User: The site on this target has an arginine set in a strand, and in the starting complex two tyrosines of the binder rest against it. The target is mitochondrial inner membrane protease subunit 2 from Wallemia ichthyophaga, possibly one domain of it, and the binder is a nanobody.
Target sequence: MKQSVKPLRFLGLLSVSYYFVHNCYSLVSIKGRSMQPSLNPDTNKLSSDILILNKWLPFSHFKHGDIIALRPPDNPNKLAIKRIIGLYGDTINDSYVDRGHCYVQGDETFHSIDSRQYGQISLGTIIGKGIAIVYPFDRLQWLH
Starting nanobody: EVQLVESGGGLVQAGGSLRLSCVASGIDFSNYNMAWYRQPPGNERDWVATIYDDITVYADSVKGRFTVSRDNAKNTLYLQMNSLEPEDTATYYCWDYARHIWGQGTLVTVSS

This is the structural model for those sequences.
Amino acid sequence: MKQSVKPLRFLGLLSVSYYFVHNCYSLVSIKGRSMQPSLNPDTNKLSSDILILNKWLPFSHFKHGDIIALRPPDNPNKLAIKRIIGLYGDTINDSYVDRGHCYVQGDETFHSIDSRQYGQISLGTIIGKGIAIVYPFDRLQWLH
Amino acid sequence: EVQLVESGGGLVQAGGSLRLSCVASGIDFSNYNMAWYRQPPGNERDWVATIYDDITVYADSVKGRFTVSRDNAKNTLYLQMNSLEPEDTATYYCWDYARHIWGQGTLVTVSS
């Protein structure tokens, strides 16, 4: 009796697809004020914006204005959310942004430790690119 | 209501100059990040320049020709465009990163 492989192949494809989706996207609760007013715009609310991150990004797809999650050099145990303001070939504060690096800054300058303090960062420190706010529901929107 | 209004577009010959303005109304025109984008006919919007605090960054295609500045007292963002080329023909938009709002756009046409 010939065993059908279609059901096993279908279940295998579903399992592989689930694994990739689970590993390519993450939900992140945004803490702090460094990206105000773009993220967590109400200082008096206890709730935090929740972002969905795309973790499947080749280096060539980063653009100016992208919101990214990274492990900053001043506190590599912590996840930070910043905006890309410089990419390879840009000059910022008389410093050239090297290949494979970017310059990042928080939107709220007084509550952000970013490339103004620690300089350009390797693209390898980037965990993912923010693609949407998914909570709270009255702030549901695509990011850039 | 919150609005961004671009102005200063028009028809100009190659090699000419234009100054675009973007005036914010209905909002506190934040000290935060503003940008200029452009949409050539039949194409997607492309990034042109950004002003972050006192830092300015330009796309390679406009470096040395375009200058972005702002006047926070007037709630106005400027784009000075010099040495214009036909490839600069587009509708130009200002963008407020914090509020995720676009202006209506101002058309710039550069003839050869």
């Amino acid at each position: 009796m010939k065993q059908s492989v279609k059901p096993l192949r279908f279940l295998g494809l579903l399992s592989v697809s689930y694994y990739f989706v689970h590993n390519c996207y993450s939900l992140v609760s945004i803490k702090g004020r460094s990206m105000q007013p773009s993220l967590n715009p109400d200082t008096n609310k206890l709730s935090s914006d929740i972002l969905i991150l795309n973790k499947w990004l080749p280096f060539s797809h980063f653009k100016h204005g992208d919101i990214i999650a990274l492990r900053p050099p001043d506190n590599p145990n912590k996840l930070a959310i910043k905006r890309i303001i410089g990419l390879y070939g840009d000059t910022i504060n008389d410093s050239y942004v090297d290949r494979g690096h970017c310059y990042v800054q928080g939107d709220e300058t007084f509550h952000s430790i970013d490339s103004r303090q620690y300089g350009q960062i390797s693209l390898g420190t980037i965990i993912g690119k923010g693609i949407a706010i998914v909570y709270p529901f009255d702030r549901l929107q695509w990011l850039h | 209501e919150v609005q961004l209004v671009e102005s200063g577009g028009g028809l100009v010959q190659a090699g000419g100059s234009l100054r675009l303005s973007c005036v914010a109304s209905g909002i506190d025109f934040s000290n935060y990040n503003m940008a200029w984008y452009r949409q050539p006919p039949g194409n997607e919007r492309d990034w042109v320049a950004t002003i972050y605090d006192d830092i300015t960054v330009y796309a390679d295609s406009v470096k040395g020709r375009f200058t972005v500045s702002r006047d926070n007292a007037k709630n106005t963002l400027y784009l000075q465009m010099n040495s214009l080329e036909p490839e600069d023909t587009a509708t130009y938009y200002c963008w407020d990163y914090a509020r995720h709002i676009w202006g209506q756009g101002t058309l710039v046409t550069v003839s050869s």
Which arginine is it, and what surrounds it?

Reply: It is the target's R83. The binder's Y52, in CDR2, and Y97, in CDR3, both pack on it. Nearby, the binder's I55 and V57 lie on the target's I85 and I92, while Y32 and A98 touch its P37. The structures here, and every gain, loss or tie reported for a change, are computed estimates, not measurements. Residues are counted sequentially along each chain.

User: Trial 1 makes two changes to the starting design, the first baseline: V to A at position 57 in CDR2, and H to Q at position 100 in CDR3. Is predicted binding to the target preserved?

Reply: Preserved and greatly improved, by prediction, so both changes carry forward. V57 packed on the target's D90 and I92; A57 only grazes I85, T91 and I92. H100 packed on L143, whereas the Q100 side chain hydrogen-bonds to Q141 and to the backbone of W142 and H144. The binder's T56 also gains backbone pairing with the target's N93. Glutamine's ability to bond with exposed polar groups may help, but the trial doesn't separate the two changes.

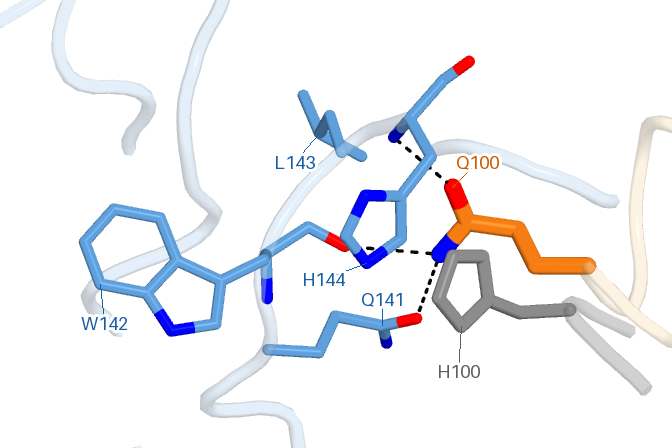
H to Q at position 100, with the old side chain in gray, the new one in orange and the target's Q141, W142, L143 and H144 in blue. In every panel, a dashed line is a polar contact in that particular model; the text goes by what most predictions agree on, which may be fewer bonds.

User: Trial 2 changes T to I at position 56 in CDR2 and returns position 100 from Q to H. What verdict would you give the pair for binding the target?

Reply: Unfavourable; predicted binding goes down, and the baseline stays. I56 keeps its backbone hydrogen bonds to the target's N93 but loses the one made by threonine's side chain. H100 gives up glutamine's bonds and merely grazes Q141, L143 and H144. Lost polar contacts plausibly account for the drop, though how much belongs to each position is unknown.

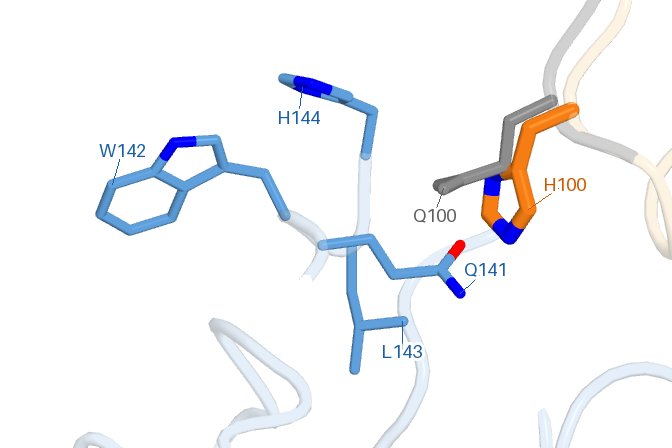
Q to H at position 100, beside the target's Q141, W142, L143 and H144.

User: Trial 3 stays in CDR2, with I to F at position 55 and T to S at position 56. Where does this variant land relative to the baseline?

Reply: Far below it in the predictions, so neither change is kept. In the baseline, I55 packs on the target's N93, and T56 bonds to N93 through both backbone and side chain. With F55 and S56, the model settles on no reliable placement, so there are no new contacts to interpret. Phenylalanine's extra bulk is one possible cause, but the changes came together.

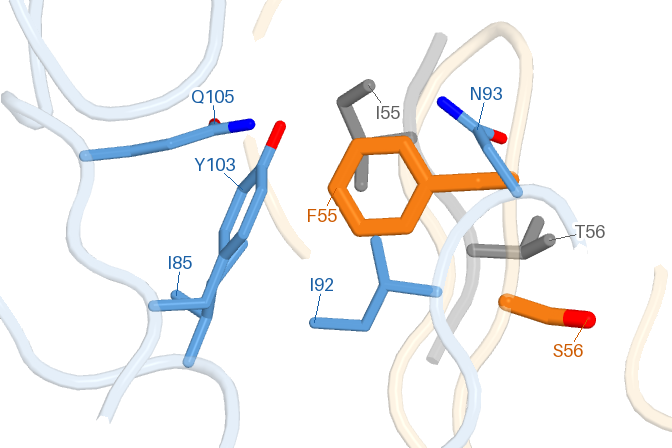
I to F at position 55 and T to S at position 56, near the target's I85, I92, N93, Y103 and Q105.

User: Trial 4 joins N to K at position 33 in CDR1 with Y to I at position 97 in CDR3. Would you tell me where it stands relative to the baseline in predicted binding?

Reply: Far behind the baseline, which remains in place. K33 looks good locally: it packs on the target's acidic D107 and hydrogen-bonds to T109, where N33 only brushed D107. I97 still packs on R83 but loses Y97's contact with G65. The whole pose shifts, and the binder loses W47's packing on D90 and T56's backbone bonds to N93. Isoleucine lacks tyrosine's aromatic ring, which may matter beside R83, but the pair can't show which change does the damage.

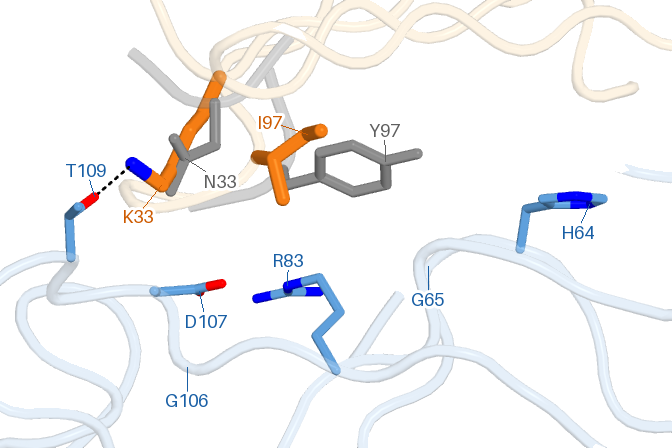
N to K at position 33 and Y to I at position 97, with the target's H64, G65, R83, G106, D107 and T109.

User: Trial 5 makes Y to N at position 97 and A to T at position 98, both in CDR3. A basic question: what does that do to predicted affinity for the target?

Reply: It reduces it by a large margin, and the baseline is unchanged. Y97 packs on the target's G65 and R83, and A98 on P37. The variant has no dependable modelled placement, so the fate of those contacts is unclear. Asparagine is smaller than tyrosine and has no ring to lay on R83, a plausible cost, but threonine at 98 could also contribute.

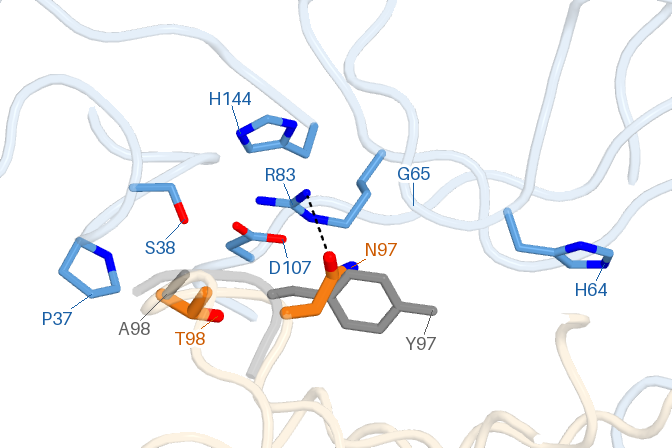
Y to N at position 97 and A to T at position 98, around the target's P37, S38, H64, G65, R83, D107 and H144.

User: Trial 6 pairs T to K at position 56 with Q to N at position 100. Is the effect on predicted binding an increase, a decrease or no change?

Reply: Essentially unchanged, so the baseline stands. K56 keeps the backbone bonds to the target's N93 without threonine's side-chain bond. N100 loses all of glutamine's hydrogen bonds and packs on H144 instead. Elsewhere, A57 now packs on I92, and the backbones of Y97 and A98 bond to R83 and S38. Those gains may offset the losses, which would mean that glutamine's bonds are useful but replaceable.

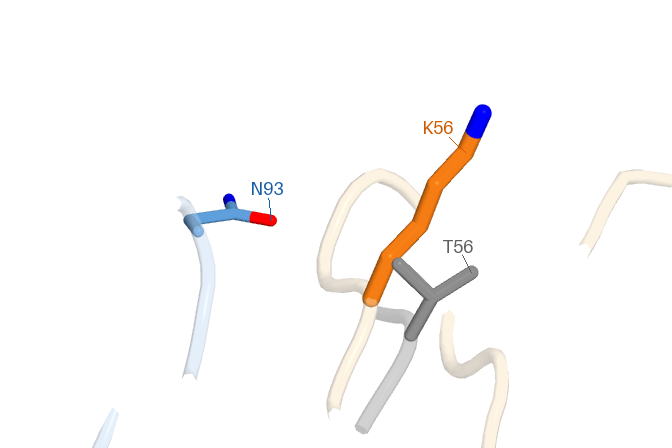
T to K at position 56, beside the target's N93.

User: Trial 7 is a single change, N to Y at position 33 in CDR1. Is predicted binding to the target preserved?

Reply: No, it's strongly reduced, and N33 stays. In the baseline, N33 only brushes the target's D107. With Y33, the model finds no placement it can trust, so no replacement contact can be named. Tyrosine is much larger than asparagine, and crowding is a reasonable inference.

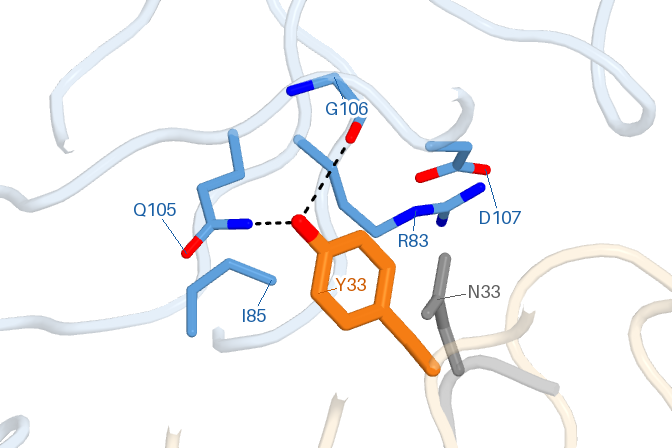
N to Y at position 33, near the target's R83, I85, Q105, G106 and D107.

User: Trial 8 combines T to N at position 56 with Y to D at position 97. What verdict would you give it for binding the target?

Reply: Unfavourable; predicted binding falls sharply, and neither change is adopted. T56 bonds to the target's N93, and Y97 packs on G65 and R83. An aspartate near R83 brings opposite charges together, yet the variant has no trustworthy pose. Charge attraction may not make up for a lost aromatic ring, though N56 arrived in the same trial.

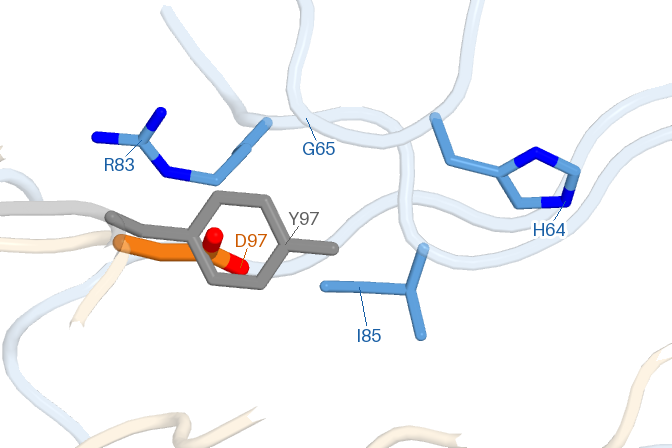
Y to D at position 97, with the target's H64, G65, R83 and I85.

User: Trial 9 changes only Y to F at position 52 in CDR2. Where does it land relative to the baseline?

Reply: Above it, by a plain predicted margin, so F52 joins A57 and Q100 in the baseline. Y52 packs on the target's R83, I85, Q105 and D107 and hydrogen-bonds to D107. F52 gives up that bond and its listed contact with R83, but still packs on I85, Q105 and D107. The likely inference is that a less polar ring suits this spot better, even at the price of a hydrogen bond.

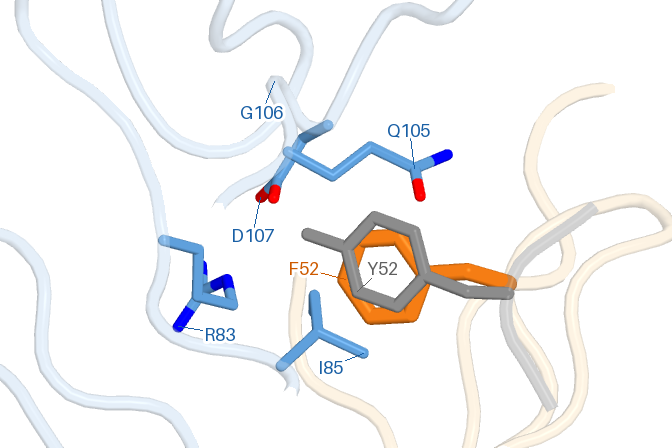
Y to F at position 52, among the target's R83, I85, Q105, G106 and D107.

User: Trial 10 takes position 57 in CDR2 from A to L. Would you tell me where the variant stands relative to the baseline in predicted binding?

Reply: Behind the baseline, so A57 remains. L57 makes more contact itself, packing on the target's I85, D90 and I92, which A57 only grazes or misses. Y97's backbone also gains bonds to S38 and R83. In exchange, W47 loses D90 and T56 loses its backbone bonds to N93. The larger side chain probably costs more in its surroundings than it earns.

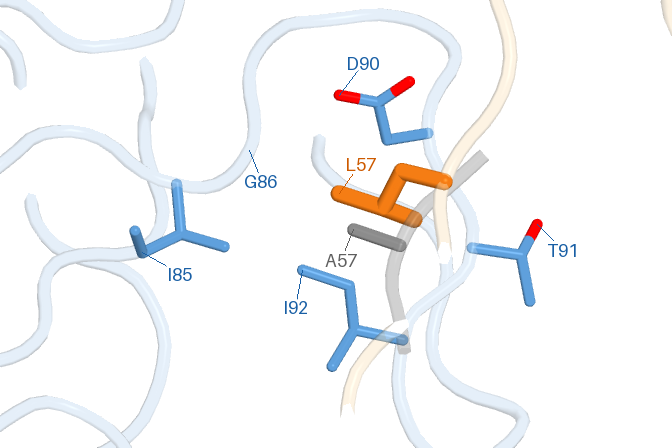
A to L at position 57, with the target's I85, G86, D90, T91 and I92.

User: Trial 11 changes Y to F at position 97 in CDR3. What does that do to predicted affinity for the target?

Reply: It leaves it about the same, and Y97 stays. Both side chains pack on the target's G65 and R83. Tyrosine's hydroxyl makes no listed contact here, so its loss should cost little; the aromatic ring appears to be the part that counts.

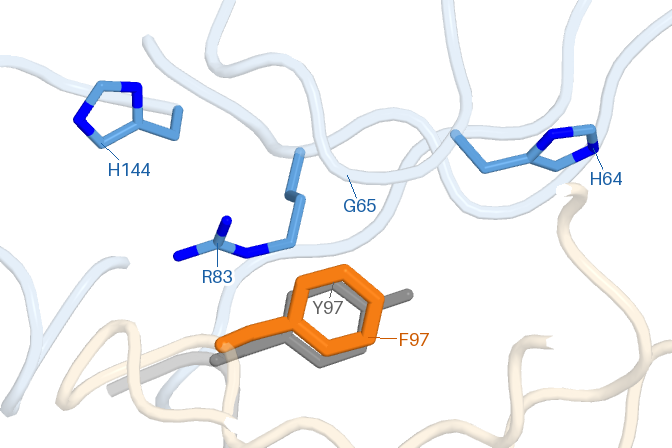
Y to F at position 97, beside the target's H64, G65, R83 and H144.

User: Trial 12 changes Y to I at position 58, at the end of CDR2. Is the effect on predicted binding an increase, a decrease or no change?

Reply: Roughly no change, and the baseline keeps Y58. Either residue pairs with the target's T91 backbone to backbone. The only listed loss is K63's packing on T91. Because the main contact doesn't use the side chain, it makes sense that this swap is tolerated.

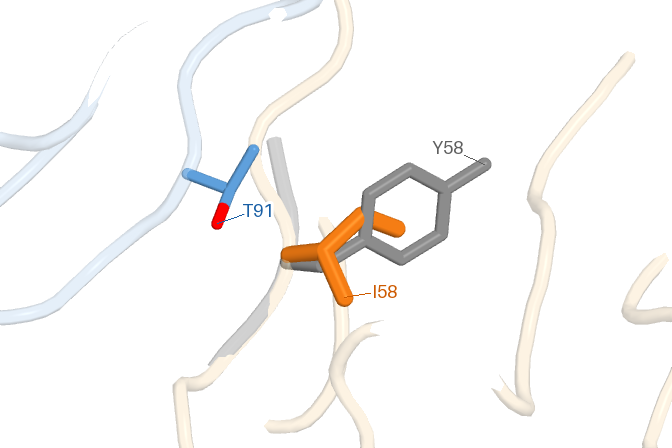
Y to I at position 58, next to the target's T91.

User: Trial 13 puts L in place of T at position 56, with nothing else altered. Is predicted binding to the target preserved?

Reply: Preserved and plainly improved, so L56 enters the baseline. The backbone bonds to the target's N93 remain, while threonine's side-chain bond to N93 disappears. That bond therefore seems dispensable. No new contact is listed for leucine, so the contacts don't explain the gain.

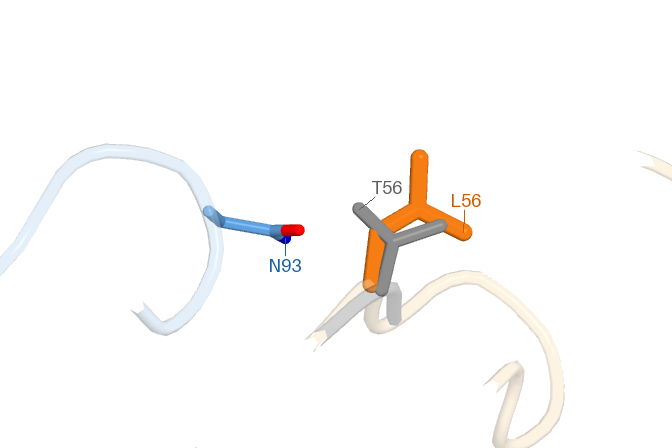
T to L at position 56, beside the target's N93.

User: Trial 14 changes I to H at position 55 in CDR2. What verdict would you give it for binding the target?

Reply: Unfavourable; predicted binding drops heavily, and I55 is retained. In the current baseline, I55 packs on the target's R116. H55 has no reliable modelled placement, so its contacts can't be read. Replacing a compact, nonpolar side chain with a polar ring is a plausible reason.

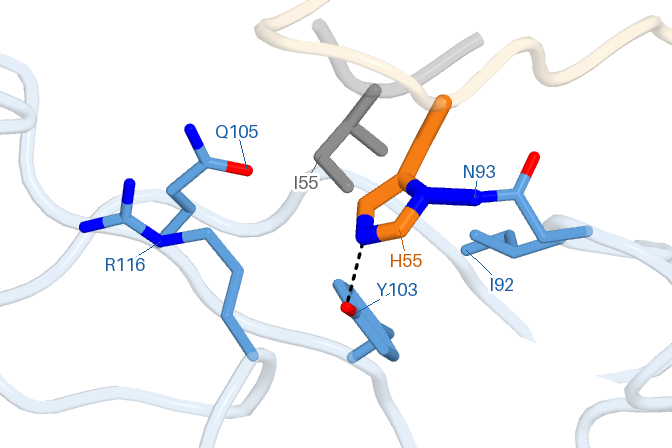
I to H at position 55, around the target's I92, N93, Y103, Q105 and R116.

User: Trial 15 returns to position 52 and changes F to W. Where does this variant land relative to the baseline?

Reply: Below it, by prediction, so F52 stays. F52 packs on the target's R83, I85, Q105 and D107. W52 keeps the last three and adds G106, but loses R83. An aromatic ring still fits, yet tryptophan's extra size seems to be more than this spot favours.

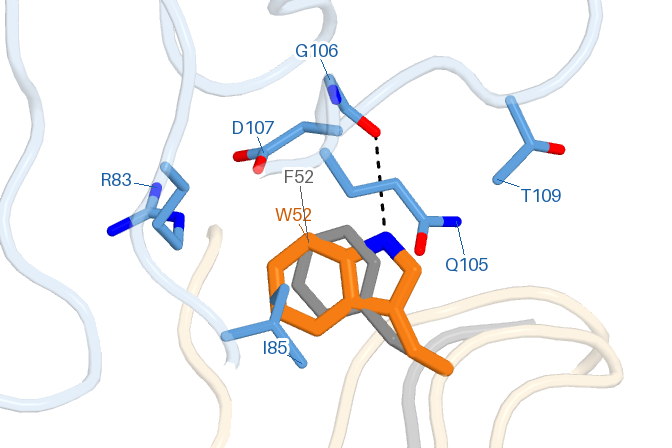
F to W at position 52, with the target's R83, I85, Q105, G106, D107 and T109.

User: Trial 16 combines Y to D at position 58 with A to R at position 98. Would you tell me where it stands relative to the baseline in predicted binding?

Reply: Far behind the baseline, and neither change is kept. Yet D58 still pairs with the target's T91 through the backbone, R98 still packs on P37, and the binder's W95 even gains contact with H144. The contacts don't explain the fall. Both changes introduce charge, which may be unwelcome, but the trial can't say at which position.

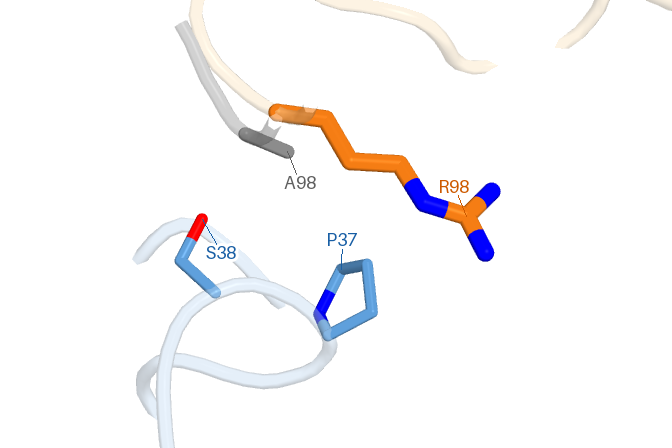
A to R at position 98, near the target's P37 and S38.

User: Which design is the overall best, then?

Reply: It is the baseline left by trial 13, carrying A57, Q100, F52 and L56. Its predicted binding is far better than the starting design's, and its modelled interface is confident.
Final nanobody: EVQLVESGGGLVQAGGSLRLSCVASGIDFSNYNMAWYRQPPGNERDWVATIFDDILAYADSVKGRFTVSRDNAKNTLYLQMNSLEPEDTATYYCWDYARQIWGQGTLVTVSS

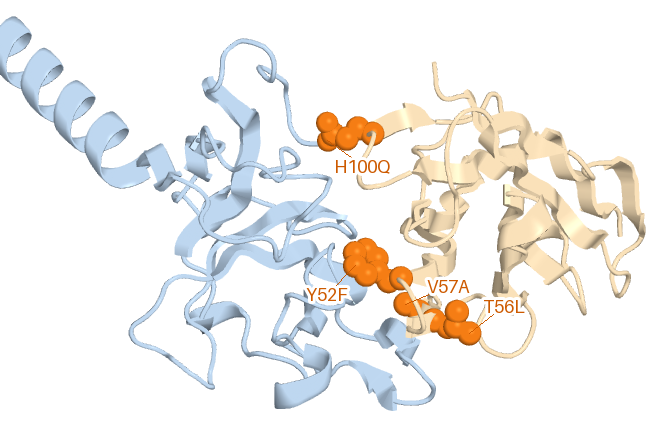
The whole final complex, with the target in pale blue, the binder in pale orange and the side chains that differ from the start as orange spheres.

User: What does this target want from a binder?

Reply: The predictions favour a CDR2 strand that pairs with the target's T91 and N93 through the backbone of binder positions 58 and 56. At 56, leucine does best; the side-chain bond to N93 isn't required. At 58, isoleucine matches tyrosine, while aspartate appears only in a poor pair.

Position 52 favours a mid-sized, nonpolar aromatic: phenylalanine over tyrosine or tryptophan, against the target's I85, Q105 and D107. Position 55 favours isoleucine; histidine alone fares badly, and phenylalanine does so in a pair. Position 57 favours small alanine over leucine, since more local contact there disturbs its neighbours.

In CDR3, position 97 wants an aromatic ring over the target's G65 and R83, with tyrosine and phenylalanine equivalent. Isoleucine, asparagine and aspartate all sit in failing pairs, so the case against them is suggestive. Small A98 beside P37 is the safer choice, as threonine and arginine were likewise tested only in company. Q100 can bond to Q141 and the backbone of W142 and H144, but asparagine held level when paired with K56, so those bonds look helpful, not essential.

In CDR1, keep N33, which in the final model bonds to the backbone of the target's D107. Tyrosine there is predicted to be costly, and lysine fails in a pair despite its contact with D107. Above all, avoid judging a change by its own new contacts: the predictions favour side chains that leave the surrounding interface intact.